Designing a nanobody against ribonuclease VapC

A phenylalanine lies on a strand of ribonuclease VapC from Mobiluncus, within a site that also offers a neighboring phenylalanine, an arginine and an acidic loop.

The target sequence is: MTLVVDASVIAEVVMGTDKGILFARDLRHDRLAAPNIIVAEVTQVVRKNTLRGTIPDERARFGLENFAALNIFLFDMEDFMVEAWELRHHVTAYDAIYVVLARQLKSRLLTMDQRLVEAAPDCAFLP

The starting nanobody is: DVQLQASGGGSVQAGGSLRLSCVASQNIFEKAAAGWYRQVPGSQRERVALIWYESISYAGSVEGRFTISRDNAKNSIYLQMNNLKPEDSAVYYCRATLKNRYWGQGTQVTVSS

The predicted pose of the binder on its target:
Amino acid sequence: MTLVVDASVIAEVVMGTDKGILFARDLRHDRLAAPNIIVAEVTQVVRKNTLRGTIPDERARFGLENFAALNIFLFDMEDFMVEAWELRHHVTAYDAIYVVLARQLKSRLLTMDQRLVEAAPDCAFLP
Amino acid sequence: DVQLQASGGGSVQAGGSLRLSCVASQNIFEKAAAGWYRQVPGSQRERVALIWYESISYAGSVEGRFTISRDNAKNSIYLQMNNLKPEDSAVYYCRATLKNRYWGQGTQVTVSS
């Protein structure tokens, strides 16, 4: 099944948290997609956690090095910019690009962000 | 390096049909995000159809009239265009994205009233 995932989900996987371990198992057979901005967003979440001491530097580095093993197909944000702009009164551009991608792929968007689910209930859902 | 060759354009009367083909030099369409774009001179290219594995979407202006399909054995994607309208007149391009973006040469579609 095709599924769009966001940084809130994938950062947990990369950091190897309890939730991330469950997500990695639950998503194992899904075909994953995301806009290419996810790489910067995940890196930023991991960065914040290492600087705060929540995870060790080597665990963070290991997780980021294994990002490619998740086999997430990265779509160019440029292909969806105009549609994302049309949502400007409801969501941020960062969130809008995920919503547009999910709609274009006729797929669901898995997120831990309740506000995003409330903004795009046609496609976004919580784990 | 991957090369894409689009063909099948032509002239038809409104209400008519055409089928475009895009052949890749390598097996790319199984995994690539692929699609058809069109461009009227002086305008930006518009995405008409997208296919990625089982995911298919269309521009609203062509939904219900156009159908994208893929044949991995022939390294090809197609665009079946039914109930053509004069506003569908454009140069049509195929595209595939995997690690790189690949564009086909255009094929002209002209729909007369």

Numbering runs sequentially along each chain and follows no antibody scheme. All structures and binding effects here come from computation, not measurement. Each round modifies the best design so far, called the parent sequence.

Q: With Y53N and E54L in the binder's CDR2, which way does predicted binding move?

A: Downward. N53 still lies against target R31 and adds a hydrogen bond to target T2, but L54 loses the glutamate's salt bridge to R31 and its hydrogen bond to T2. Losing the negative charge beside an arginine is a plausible cause.

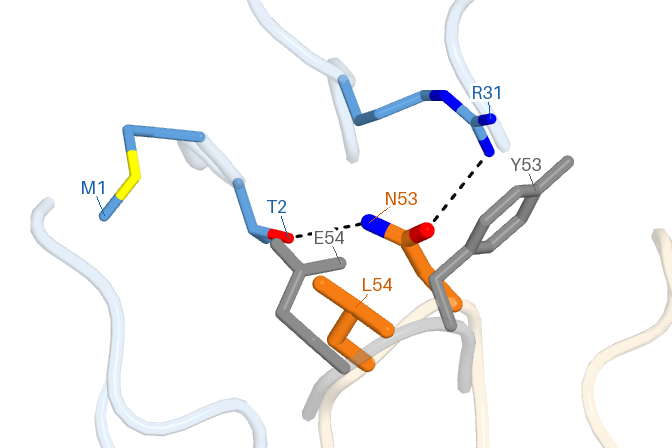
Y53N and E54L near target M1, T2 and R31, with old side chains gray, new ones orange and target residues blue. The close-ups each come from a single predicted structure, whose polar contacts are dashed; a bond that most other predictions lack is treated as absent in the text.

Q: R101K, in CDR3: keep or toss?

A: Either, since predicted binding is about the same, and the parent sequence stays. Arginine forms salt bridges with target D76 and E78, while lysine pairs only with D76. The link to E78 appears dispensable.

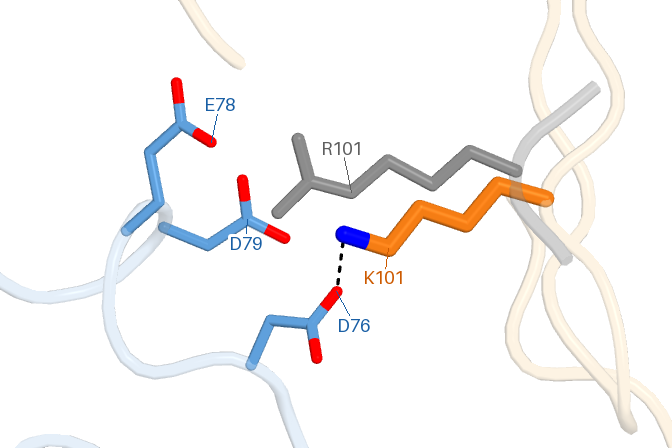
R101K beside target D76, E78 and D79.

Q: Does the variant with A33L and R101A have less predicted affinity than the parent sequence?

A: Yes, far less. The binder cannot be placed reliably, so its new contacts are unknown. Leucine may crowd the spot where binder A33, in CDR1, rests on target F73 and F75, while R101A removes a charge facing the acidic loop. Either could be responsible.

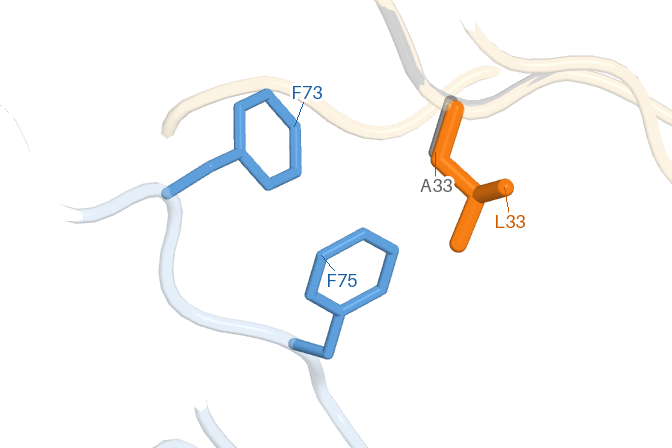
Binder A33L with target F73 and F75.

Q: In which direction do E54D and I56L, both in CDR2, take binding?

A: Predicted binding deteriorates. The shorter aspartate keeps the salt bridge to target R31 but loses the hydrogen bond to target T2. L56 gives up a backbone hydrogen bond to target K106, and the binder's framework R47 loses bonds to target D79 and E83. Conservative substitutions can evidently disturb a fit.

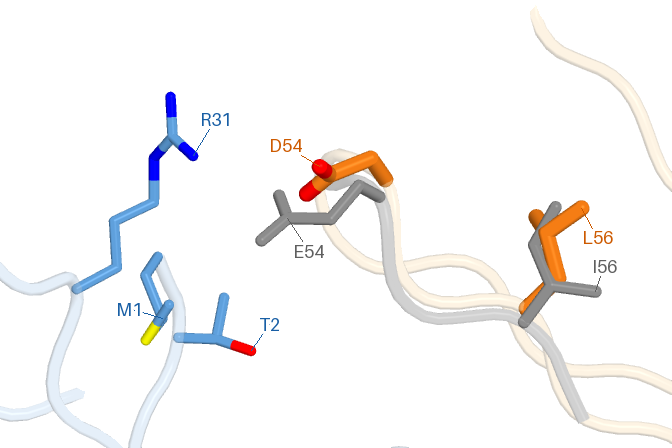
E54D and I56L, with target M1, T2 and R31.

Q: Are L50Q and W52L, in CDR2, worth keeping?

A: No, predicted binding is far worse, and no dependable bound arrangement emerges. Binder W52 normally spreads across target T2, R31, A33, F73, F75 and L105, whereas binder L50 only grazes the target. Leucine probably cannot cover the patch as an aromatic ring does, though the polar Q50 may contribute.

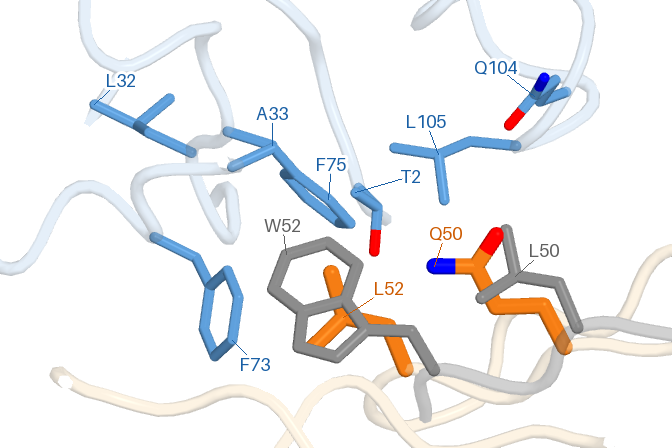
W52L and L50Q amid target residues including F73, F75, Q104 and L105.

Q: Does I56T cost the binder any predicted affinity?

A: No, it retains about the same, and the parent sequence stands. This CDR2 position bonds to target K106 through its backbone, which threonine does just as isoleucine does.

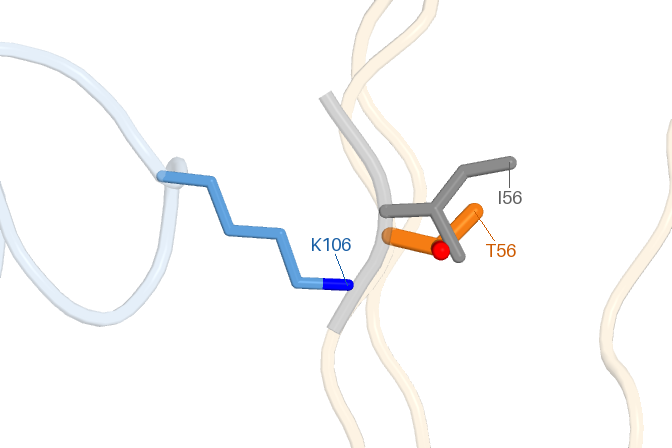
I56T next to target K106.

Q: Where does predicted binding go with A33P in CDR1 and T97I in CDR3?

A: Down. Proline still sits on target F73 and F75, and I97 trades threonine's faint touch on F73 for packing against F75. Binder E54 loses its hydrogen bond to target T2, but the contacts offer no clear explanation.

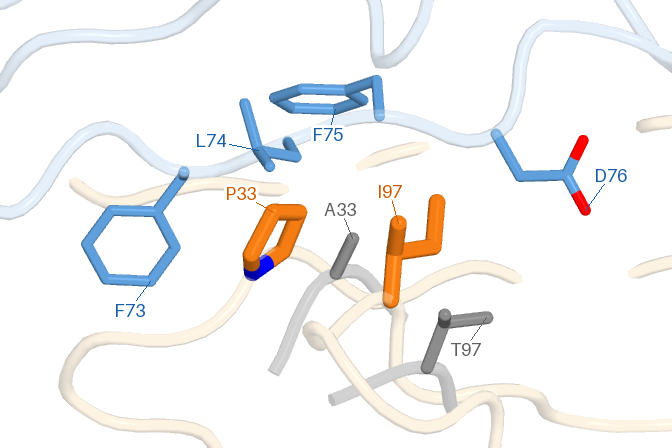
Binder A33P and T97I along target F73, L74, F75 and D76.

Q: W52F with Y53L, in CDR2: keep or toss?

A: Toss, as computed binding worsens. F52 holds on to target F73, F75 and L105 but no longer reaches target T2, R31 or A33. L53 leans on R31 as the tyrosine does in the parent sequence. This round alone cannot divide the blame.

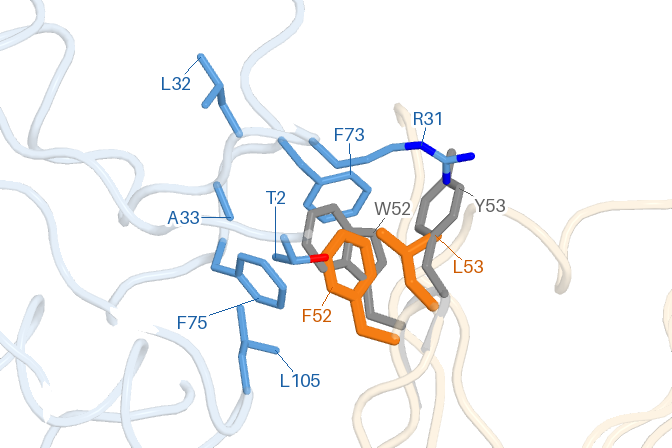
W52F and Y53L facing target residues including R31, F73, F75 and L105.

Q: Is the E54N variant expected to hold less affinity than the parent sequence?

A: Yes, it holds less. Neutral asparagine makes no lasting contact, giving up the salt bridge to target R31 and the hydrogen bond to target T2. This lone substitution shows that the glutamate matters, probably for both charge and reach.

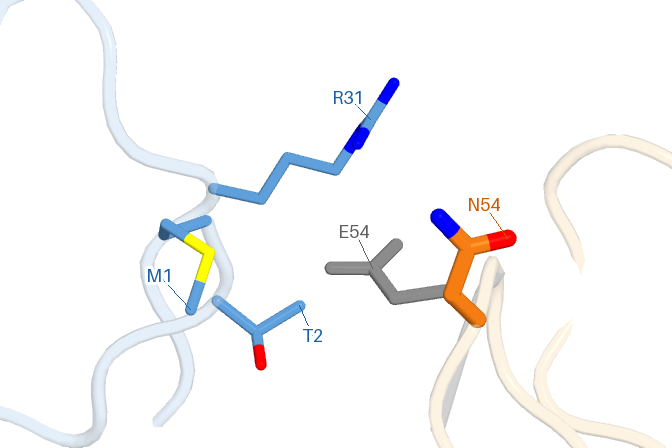
E54N near target M1, T2 and R31.

Q: Which way does W52F alone move predicted binding?

A: Upward, and this becomes the parent sequence. F52 nestles against target R31, F73, F75 and L105. Contacts alone do not explain the gain, since hydrogen bonds from binder R47 to target Q104 and from binder E54 to target T2 disappear. Perhaps the smaller ring fits the hydrophobic patch more comfortably. The earlier setback with this substitution now points to its partner, Y53L.

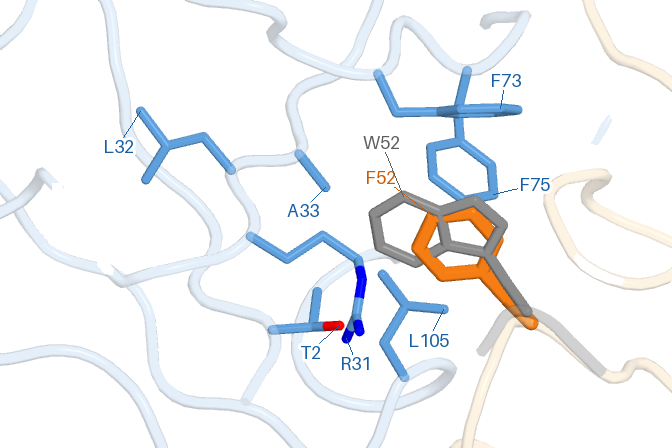
W52F among target residues including R31, F73, F75 and L105.

Q: Should I56V in CDR2 and R101Y in CDR3 stay or go?

A: They go, because modelled binding worsens. V56 preserves the backbone bond to target K106. Y101 hydrogen-bonds to target D76 but forfeits the salt bridges to D76 and E78. The acidic loop seems to prefer a positive partner here, and new framework contacts with target D79 apparently do not compensate.

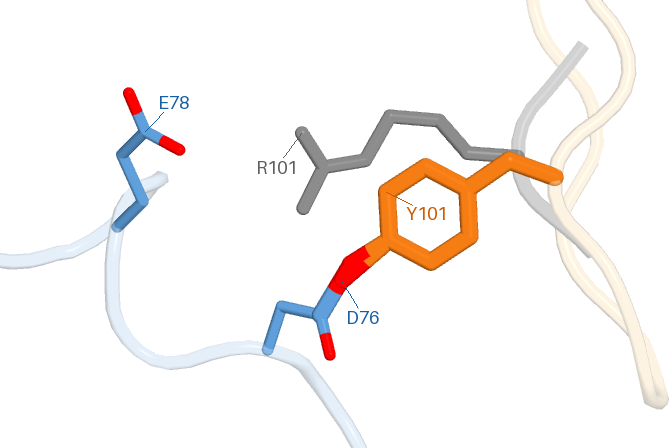
R101Y beside target D76 and E78.

Q: Do L50M and S57R, in CDR2, leave less predicted affinity?

A: No, about the same, and neither is carried forward. M50 settles against target L105, and R57 exchanges serine's hydrogen bonds to target Q104 for a salt bridge to target E83. Binder R47 loses its own bridge to E83, so gains and losses may cancel.

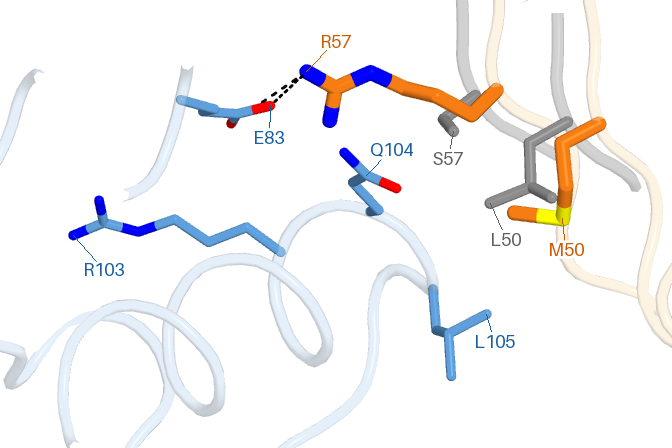
S57R and L50M with target E83, R103, Q104 and L105.

Q: For T97D with R101K, both in CDR3, what is the direction of change?

A: Predicted binding improves, and both join the parent sequence. K101 bridges to target D76 but not E78. D97, replacing a threonine that brushes target F73, sits near the like-charged D76, which would normally be unfavorable. Framework Y37 of the binder gains a hydrogen bond to target D79, while binder R47 and R95 lose salt bridges. Rearrangement along the loop may help, but the cause is unclear.

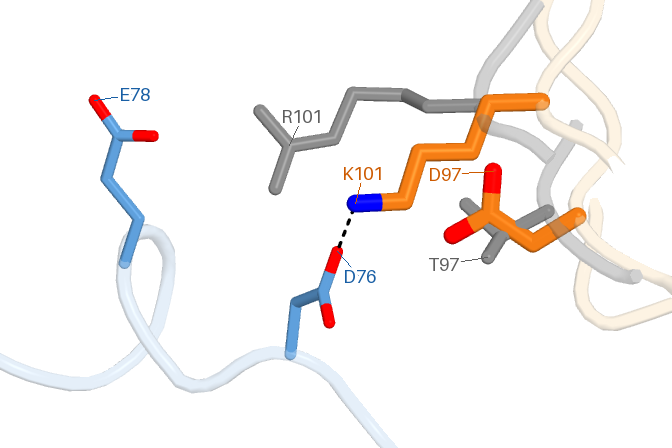
R101K and T97D near target D76 and E78.

Q: E54M in CDR2 with L98I in CDR3: keep or toss?

A: Toss, since predicted binding falls sharply and the modelled complex is too uncertain to read. In the parent sequence, E54 pairs with target R31 and bonds to the backbone of target T2, while L98 only skims target F73. Losing the glutamate is the likelier cause, in line with earlier rounds.

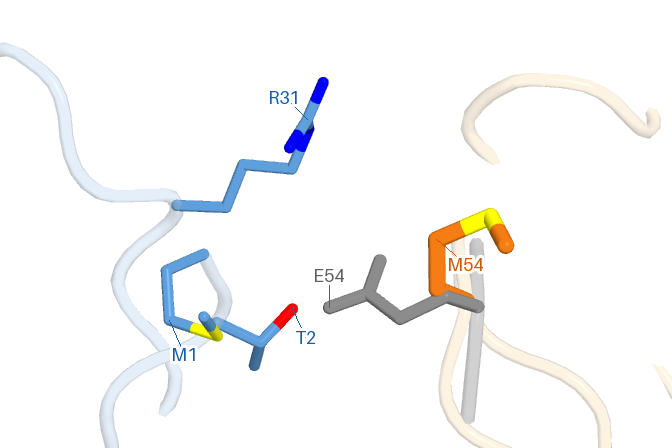
E54M with target M1, T2 and R31.

Q: Does the variant with S57H in CDR2 and L98T in CDR3 retain less predicted affinity than the parent sequence?

A: No, it holds far more and becomes the parent sequence. H57 rests against target Q104 without serine's hydrogen bond to that residue's backbone, and T98 is as marginal to target F73 as leucine. The histidine ring may offer Q104 a broader surface, but the contacts do not account for so large a gain.

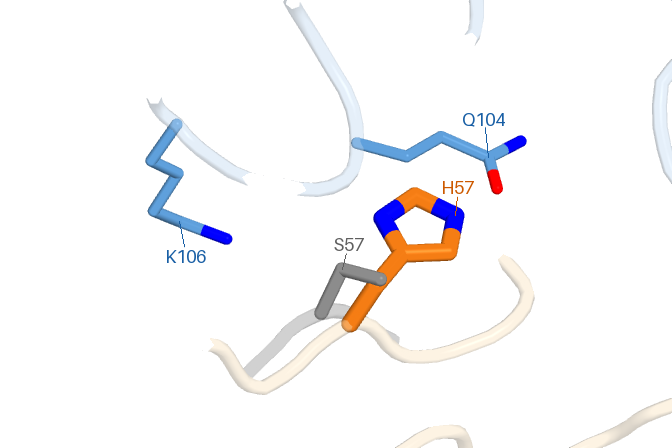
S57H beside target Q104 and K106.

Q: Which way does predicted binding move with the reversions H57S and K101R?

A: Steeply downward, although S57 restores hydrogen bonds to target Q104 and R101 regains its salt bridge to target E78. Because exchanging arginine for lysine makes little difference in the starting design, losing histidine is the likelier cause, though it is never tested alone.

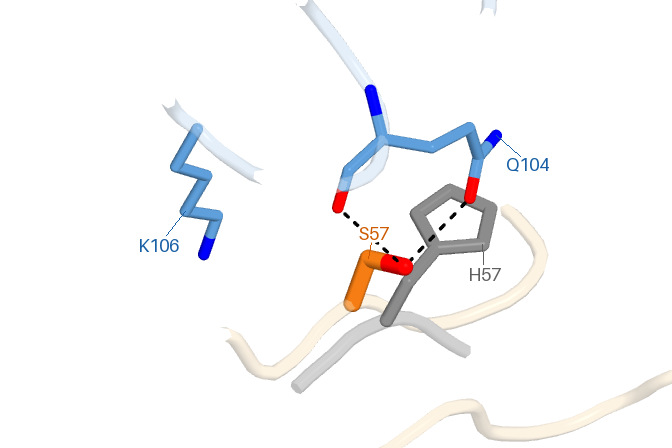
H57S beside target Q104 and K106.

The best design carries W52F, S57H, T97D, L98T and R101K. It is predicted to bind far better than the start, with a confidently modelled interface.

Its sequence is: DVQLQASGGGSVQAGGSLRLSCVASQNIFEKAAAGWYRQVPGSQRERVALIFYESIHYAGSVEGRFTISRDNAKNSIYLQMNNLKPEDSAVYYCRADTKNKYWGQGTQVTVSS

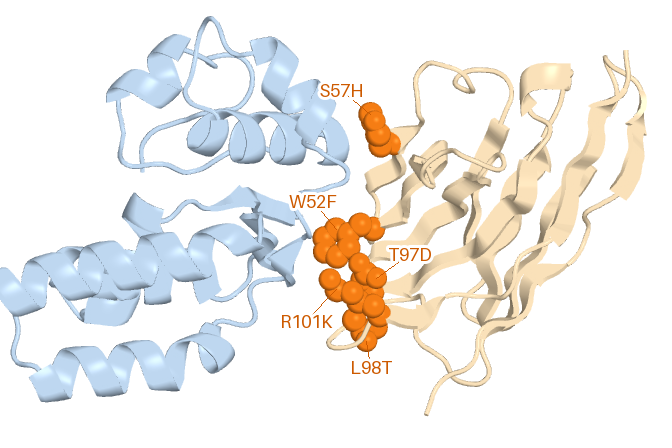
The final complex, with the target pale blue, the binder pale orange and side chains that differ from the start as orange spheres.

The predictions favor an interface centered on the binder's CDR2. Position 52 does best with an aromatic ring against target F73, F75 and L105, phenylalanine more than tryptophan. Binder Y53 and E54 suit target R31, the backbone at 56 bonds to target K106, and histidine appears preferable at 57, against target Q104. Outside CDR2, the favored binder keeps a small alanine at 33 and meets target D76 and D79 with Y37, R47, R95 and a positive residue at 101. Its D97 and T98 arrive only alongside other substitutions, so their own value is uncertain.

The predictions discourage replacing binder E54, even with aspartate, and they disfavor the variants with leucine at 52 or 53, leucine or proline at 33, or no charge at 101, though most of that evidence comes from paired substitutions.